# A nanobody against the redox-active protein YtxJ

A proline marks this site, sitting in a helix just beyond a loop of serine, leucine, threonine and cysteine. It belongs to the bacillithiol system redox-active protein YtxJ from Candidatus Nomurabacteria, of which the sequence here may be one domain.

Target: MKNFLKPTTLLEIIEHSVKEPVLVFKHSLTCPISAGAYIRMNHGIEKKLIKYPVYIVVVQEKRELSNEIEQILNITHESPQIILIKNKQAIYDASHSDIQVNNIPLK

Starting nanobody: QVQLQESGGGLVQPGGSLRLSCAASGSISSSSNVGWYRQAPGKQREPVAISLSNGGLIYAEPVKGRFTISRDNAQNKVYLQMNSLKPEDTAVYYCWLVDYERVIESWGQGTQVTVSS

Structure prediction before any mutation:
């Protein structure tokens, strides 16, 4: 998952969002819909169609962080899910097949 | 690309056993997650058993203790041992592979498992 940032804490993500908008991608290793979303997101990063840093949160590996994201941002957990965070606030989210590179708001 | 082909499905009585095999035409690497999904008529495809690249095993609750997934990366094979089969296990079973390092995902065509009293 070389094209993604792997966070250790929610604070890391939130503080980064003050400097520039960031995406969080919640990914499930056991969900084919999530595998499809991963492939689309990875392509969008490689082709520079995604303008933001993208953190990946693998729910099987980082369950507590995934739960914190839901609680602090007040966005119901889904997987796959992307959340665009700006200035400590979620300003856009999409889940499942709605995860499309072209739908992500531009700066 | 990796092509997947399932075998070993069939008709079995309740309480019986079946062993499914999945042959991959390409490499199953140490970075691959592999598994089995199933789809009963009129239902969504659901996970059954997943073998993660890190050695972790994940089973759907209805199959825990009855089904065992295994993999042989050297022979490019994935297996599902199904014991104590129930009519509720009747479905088409699909082999699944994803490799996040190679950025590939593949499905088999499916094999029918029918558990009938």
């Amino acid at each position: 998952m070389k094209n993604f940032l792997k966070p250790t804490t929610l604070l890391e993500i939130i503080e980064h969002s003050v400097k520039e908008p960031v995406l969080v991608f919640k990914h499930s290793l056991t969900c084919p819909i999530s595998a499809g979303a991963y492939i689309r997101m990875n392509h969008g990063i490689e082709k520079k169609l995604i303008k933001y840093p993208v953190y990946i949160v693998v729910v099987q590996e980082k369950r507590e962080l995934s739960n914190e994201i839901e609680q602090i941002l007040n966005i119901t957990h889904e997987s796959p899910q992307i959340i665009l965070i700006k200035n400590k606030q979620a300003i856009y989210d999409a889940s499942h097949s709605d995860i499309q590179v072209n739908n992500i708001p531009l700066k | 690309q990796v092509q997947l082909q399932e075998s070993g499905g069939g008709l079995v009585q309740p309480g019986g056993s079946l062993r499914l095999s999945c042959a991959a035409s390409g490499s199953i690497s140490s970075s691959s997650n592999v598994g089995w999904y199933r789809q009963a008529p009129g239902k969504q495809r659901e996970p059954v058993a997943i073998s993660l690249s890190n050695g972790g095993l994940i089973y759907a609750e209805p199959v825990k203790g009855r089904f065992t997934i295994s993999r042989d990366n050297a022979q490019n094979k994935v297996y599902l041992q199904m014991n104590s089969l129930k009519p509720e296990d009747t479905a088409v079973y699909y082999c699944w592979l994803v490799d996040y390092e190679r950025v590939i995902e593949s499905w088999g065509q499916g094999t029918q498992v029918t558990v009938s009293s």

All structures and binding changes below are a computational model's predictions, and none was observed experimentally. Numbering is sequential along each chain and follows no antibody scheme.

The target's P32 lay against the binder's Y37, W96 and W107, and Y37 also hydrogen-bonded to the backbone of target T30. In CDR2, I50 and I58 rested on T30, and L52 on target L29. In CDR3, Y100 reached toward the target's H27, while V103 met its helical residues I39 and N42. Each design was made from the current lead and compared with it, beginning with the starting nanobody.

## Y100K

Y100K, in CDR3, was predicted to be deleterious. The tyrosine had packed against target M1, H27, L29, A35 and Y38 and hydrogen-bonded to H27. The lysine design could not be placed confidently, but a flexible, charged chain is probably a poor substitute for a broad ring here.

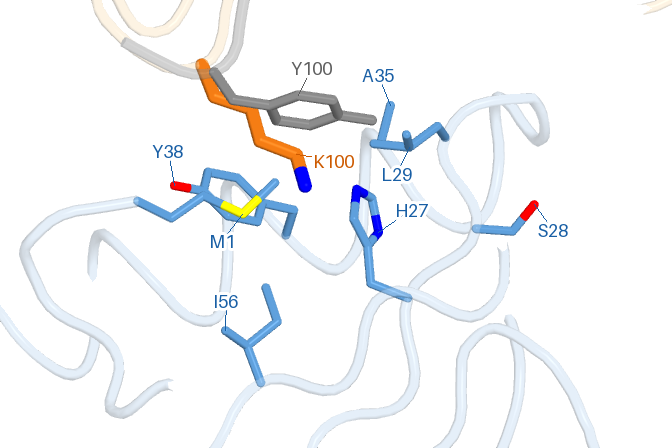
Y100K laid onto the earlier pose near target H27, L29 and Y38, with the old side chain gray, the new one orange and target residues blue. Here and below, any dashes link polar atoms that lie close in one sampled model; some don't hold up in repeat predictions, and the text doesn't count them.

## W96F

Shrinking a CDR3 ring with W96F was computed to be unfavorable. The tryptophan had lain against target P32, and the mutant gave no reliable pose. Proline stacks well on aromatic faces, and phenylalanine may offer too small a face.

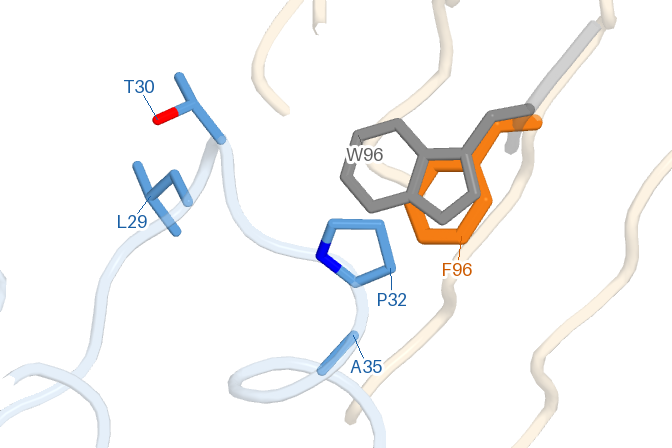
W96F with target L29, T30, P32 and A35.

## E105R

The CDR3 charge reversal E105R was predicted to be deleterious. The glutamate had only grazed target P32, A35, G36 and I39. The arginine's placement was uncertain, though this uncharged stretch offers no obvious partner for a long cation.

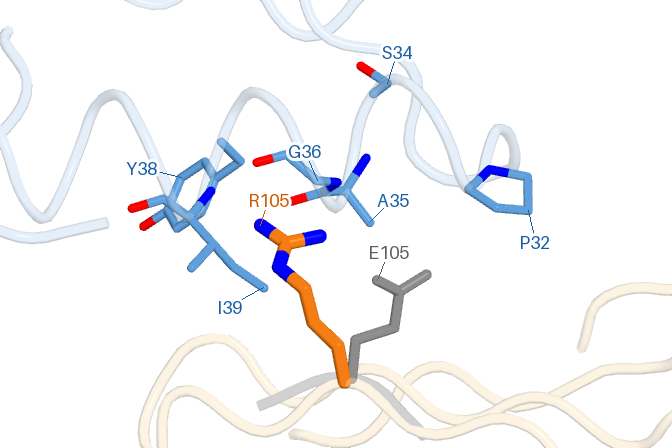
E105R laid onto the earlier pose beside target P32, A35, G36 and I39.

## Y100T and E105N

Together, Y100T and E105N were computed to be unfavorable. Threonine removed the ring that had met target H27 and its neighbors, while asparagine shortened a side chain at the fringe of the helix. No dependable pose emerged, and the two effects cannot be separated.

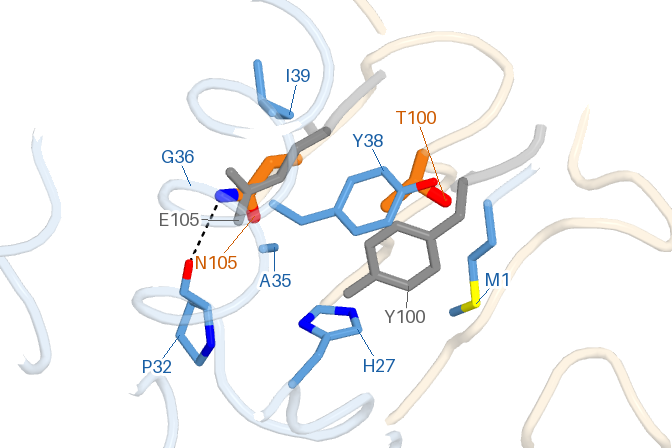
Y100T and E105N with target H27, P32, A35 and Y38.

## E101F

The prediction for E101F, also in CDR3, was deleterious. The glutamate had just brushed target M1, and the phenylalanine design had no trustworthy pose. So faint a contact does not explain the result.

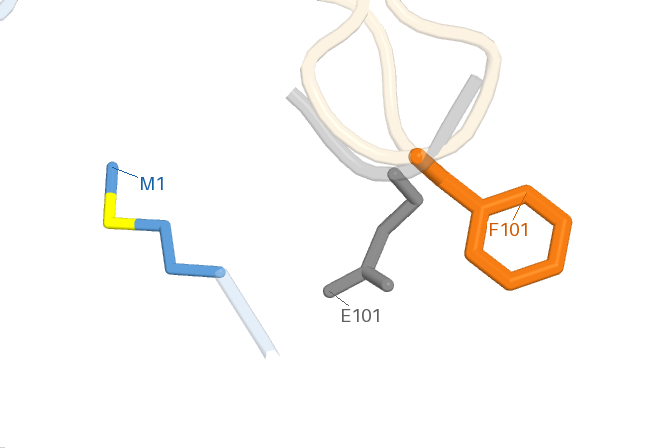
E101F beside target M1.

## E105P

E105P was computed to be unfavorable. It replaced the glutamate skimming the target helix, and the resulting complex was too uncertain to interpret. Proline restricts the backbone and lacks an amide hydrogen, so it may have disturbed the shape of CDR3.

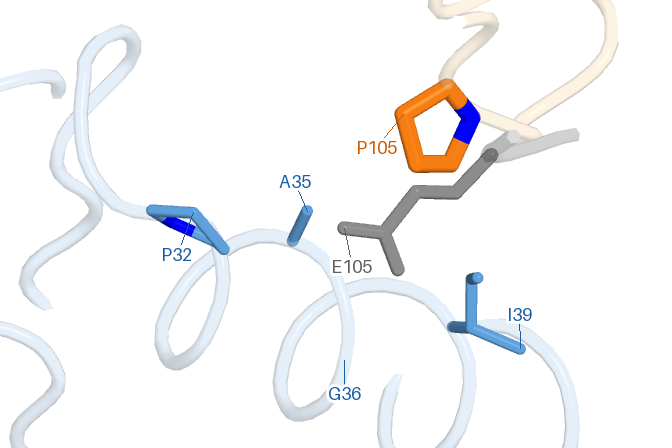
E105P with target P32, A35, G36 and I39.

## V103F

Enlarging V103 to phenylalanine, V103F, was predicted to be deleterious. The valine had fitted against target I39 and N42. The mutant could not be positioned with confidence, and the ring may be too bulky for that spot.

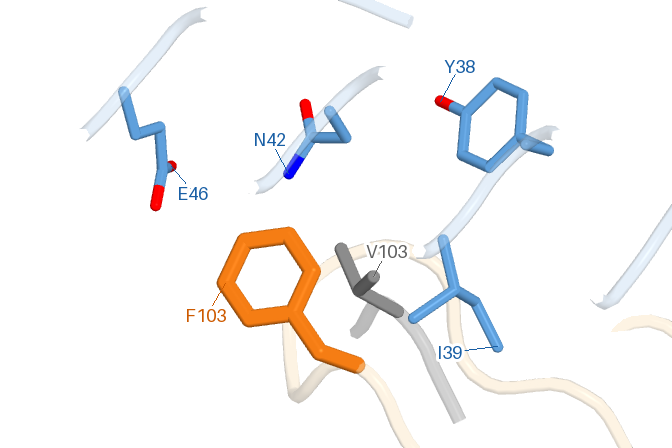
V103F with target Y38, I39, N42 and E46.

## V98F

V98F, in CDR3, was computed to be favorable and became the current lead. Valine had scarcely reached target A35, whereas phenylalanine packed against A35, Y38 and I39. Binder V103 also gained contact with Y38, while Y100 gave up A35. The ring appears to have covered a hydrophobic helix face that valine was too short to use.

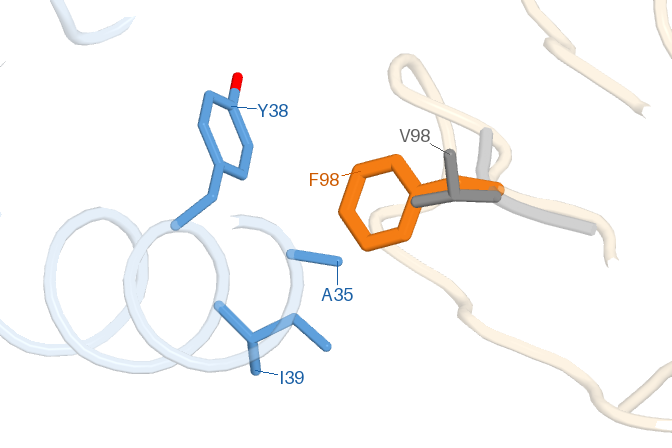
V98F with target A35, Y38 and I39.

## I50Y and Y100D

Combining I50Y in CDR2 with Y100D was predicted to be strongly deleterious. In the current lead, I50 only grazed target T30, while Y100 still met M1, H27, L29 and Y38. There was no reliable pose. Losing the ring at 100 is a plausible cause, but this design could not apportion the effect.

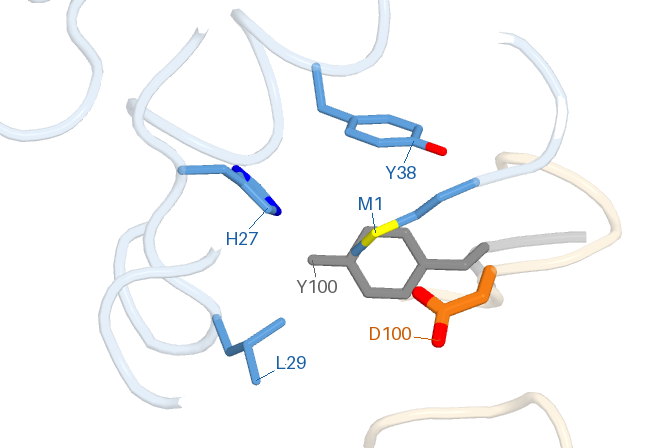
Y100D laid onto the earlier pose near target M1, H27, L29 and Y38.

## Y100N

On its own, Y100N was computed to be highly unfavorable, and the model could not settle on a pose. Asparagine can form hydrogen bonds, but it presumably lacks the reach and surface that let tyrosine bond to target H27 while packing against M1, L29 and Y38.

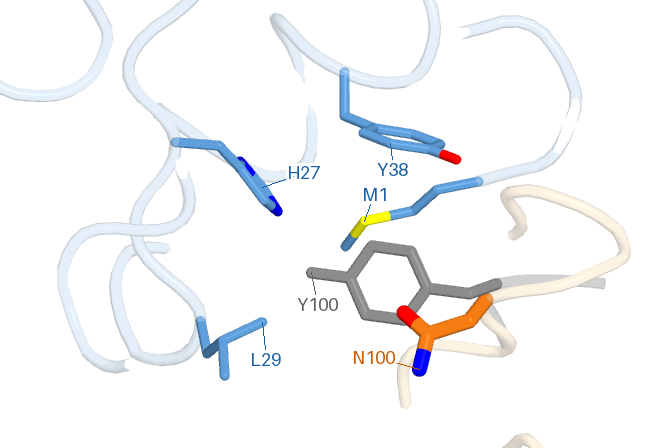
Y100N laid onto the earlier pose near target M1, H27, L29 and Y38.

## N33S and I104S

The pair N33S and I104S was predicted to be beneficial, and both were carried forward. In CDR1, asparagine had lightly touched target L29, while serine hydrogen-bonded to its backbone. Position 104 in CDR3 made no stable target contact either way. Elsewhere, binder L52 gained contact with target Q60, N54 with E61, and W96 with T30. A small hydroxyl may let the loop sit closer, but neither mutation was tried alone.

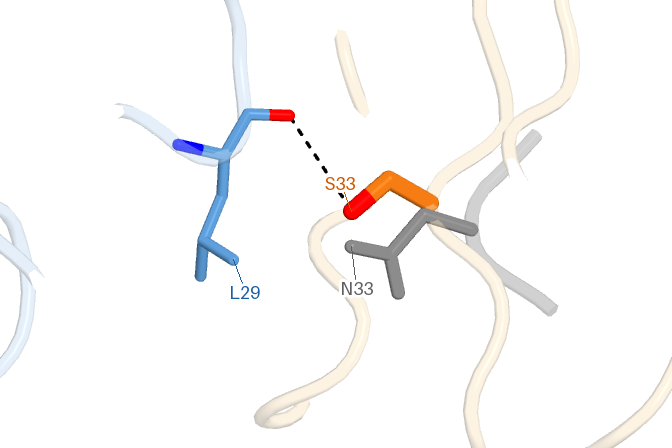
N33S beside target L29.

## E105Q

E105Q was computed to be favorable and joined the current lead. Glutamate had been brushing target P32 and A35, and glutamine now packed against P32. It keeps glutamate's length, drops the charge and can donate a hydrogen bond, which probably suits this uncharged surface. Arginine and proline, tried in the starting design, had both departed further from that shape.

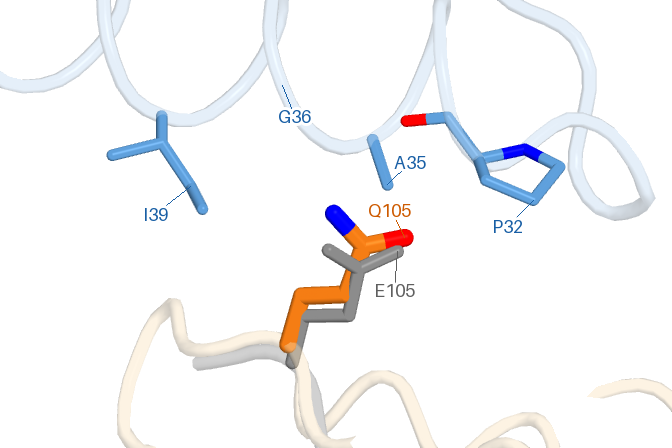
E105Q with target P32, A35, G36 and I39.

## S53V

In CDR2, S53V was predicted to be beneficial and was kept. Serine had made only a glancing contact with target L29, whereas valine packed against it. A small, branched hydrocarbon is a natural partner for leucine, which likely accounts for the gain.

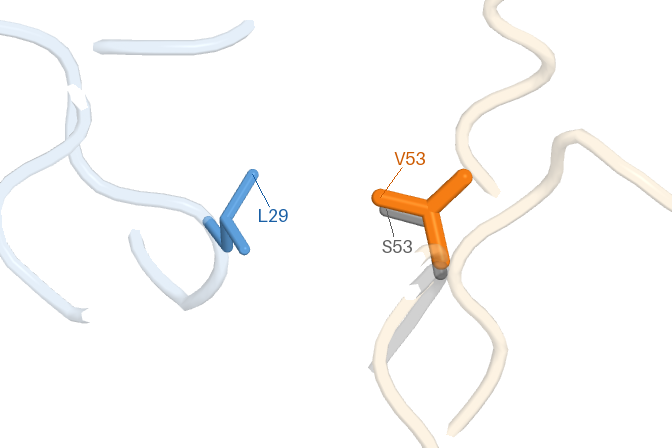
S53V beside target L29.

## Y100D

Y100D alone was computed to be strongly unfavorable. Aspartate hydrogen-bonded to target Y38 but lost the tyrosine's packing and its bond to H27. Binder Q105 picked up target A35, yet in CDR2, V53 lost L29, I58 lost T30, and N54 lost a hydrogen bond to E61. The new polar contact apparently could not replace a ring that may also steady the wider interface.

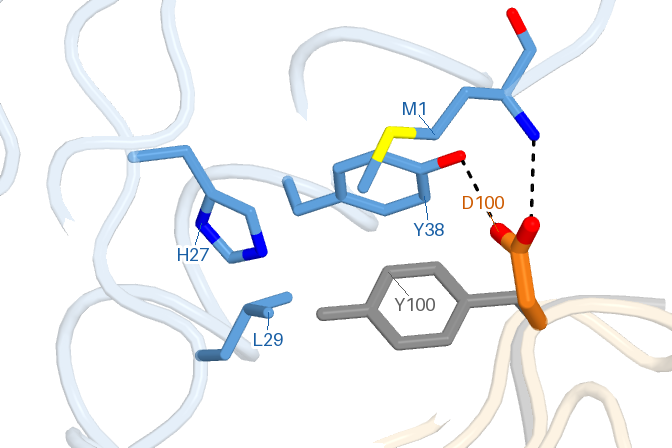
Y100D with target M1, H27, L29 and Y38.

## I58Y and V103F

The double mutation I58Y and V103F was predicted to be deleterious. Tyrosine at 58 rested on target T30, as isoleucine had. Phenylalanine at 103 kept target Y38 and N42 but lost I39, and binder Y100 slipped off L29. This fits the earlier result for V103F alone, though the share due to I58Y is unknown.

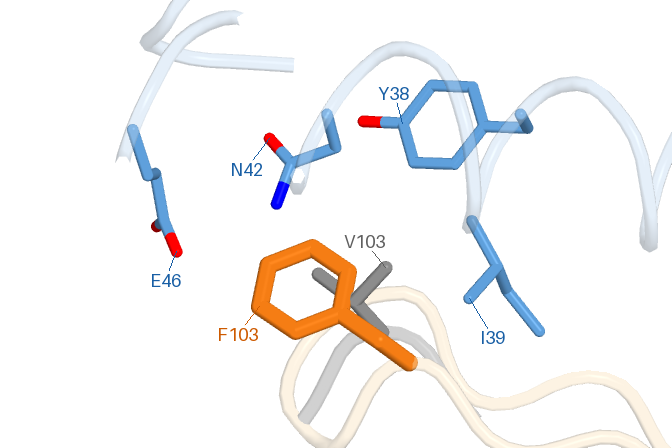
V103F with target Y38, I39, N42 and E46.

## Y100K in the current lead

In this background, Y100K was computed to be highly unfavorable, again without a credible pose. The mutations accumulated elsewhere evidently did not compensate for removing the tyrosine from target M1, H27, L29 and Y38.

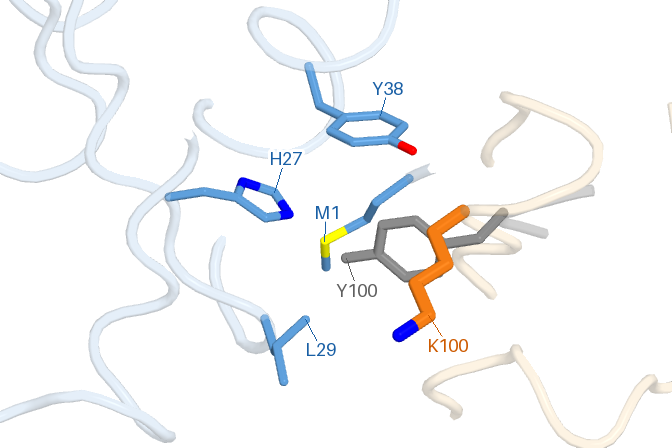
Y100K with target M1, H27, L29 and Y38.

## L52Y

L52Y, in CDR2, was predicted to be beneficial and became the current lead. Leucine had been packing only on target L29, while tyrosine spanned L29, T30 and Q60. Binder S33 regained its bond to the L29 backbone, which had lapsed, and W96 packed against T30 and C31, although N54 lost its bond to E61. A long ring with a polar tip seems well suited to bridging these target loops.

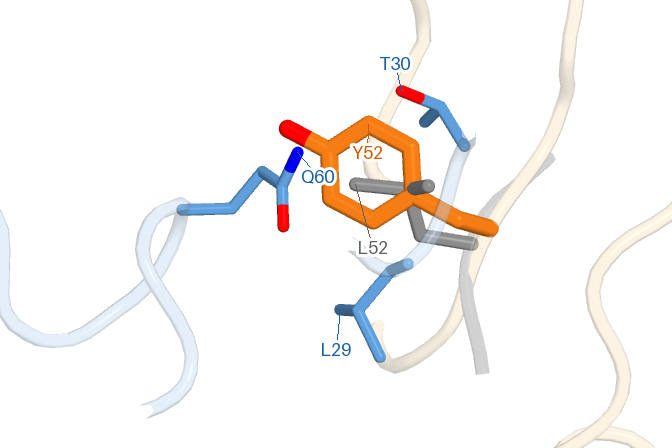
L52Y with target L29, T30 and Q60.

## I50Q

For I50Q, the computed effect was unfavorable. Glutamine packed against target T30, as isoleucine had, and binder N54 recovered its bond to E61. However, Q105 lost a hydrogen bond it had by then formed to the backbone of target P32. The local contacts do not explain the result, though a polar amide may be a poorer neighbor for the threonine methyl group.

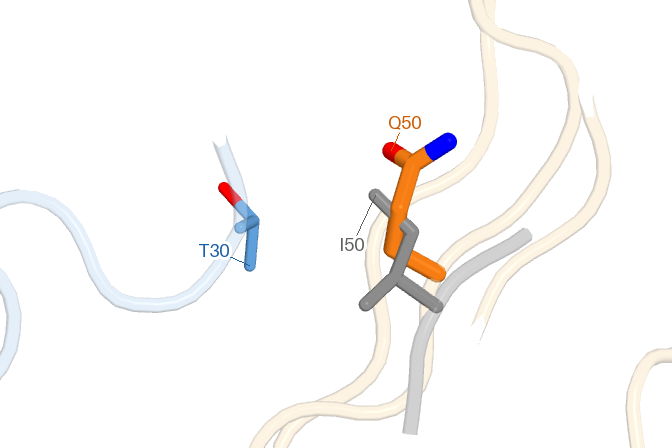
I50Q beside target T30.

## The resulting nanobody

The best design carried N33S, L52Y, S53V, V98F, I104S and E105Q. It was predicted to be far more favorable than the start, with a confidently modelled interface.

Final nanobody: QVQLQESGGGLVQPGGSLRLSCAASGSISSSSSVGWYRQAPGKQREPVAISYVNGGLIYAEPVKGRFTISRDNAQNKVYLQMNSLKPEDTAVYYCWLFDYERVSQSWGQGTQVTVSS

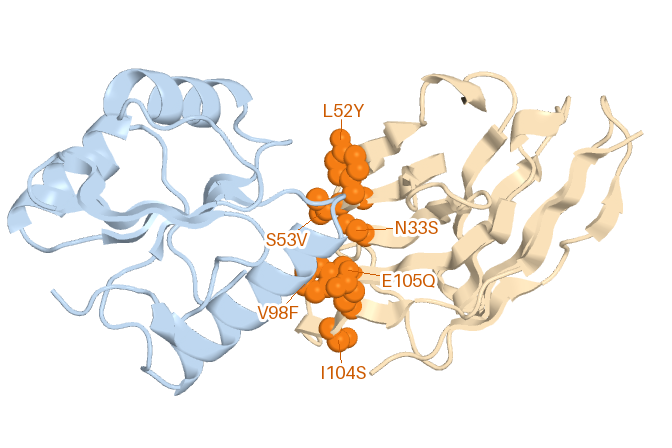
The final complex, with the target pale blue, the binder pale orange and side chains that differ from the start as orange spheres.

## What this target wants

The predictions favor aromatic cover for target P32, supplied by binder Y37, W96 and W107, with tryptophan preferred to phenylalanine at 96. Beside them, a neutral glutamine at 105 can pack on the proline and bond to its backbone. The rest of that helix favors phenylalanine at 98, against A35, Y38 and I39, and a compact valine at 103.

Binder position 100 favors tyrosine, which bonds to target H27 while packing on M1, L29 and Y38. Every design that replaced it was predicted to be worse, although no other aromatic was tried.

The target's L29 and T30 favor close packing combined with backbone hydrogen bonds. Tyrosine at 52 and isoleucines at 50 and 58 provide the packing, while Y37 and S33 provide the bonds, though serine's benefit was never separated from I104S. Valine was also preferred at 53, even though its contact with L29 was not evident in the final model.

The predictions argue against small polar or charged residues at 100, lysine included, against phenylalanine at 101 or 103, arginine or proline at 105, and glutamine at 50. They favor a larger ring where it reaches more of the target, as it did at 52 and 98.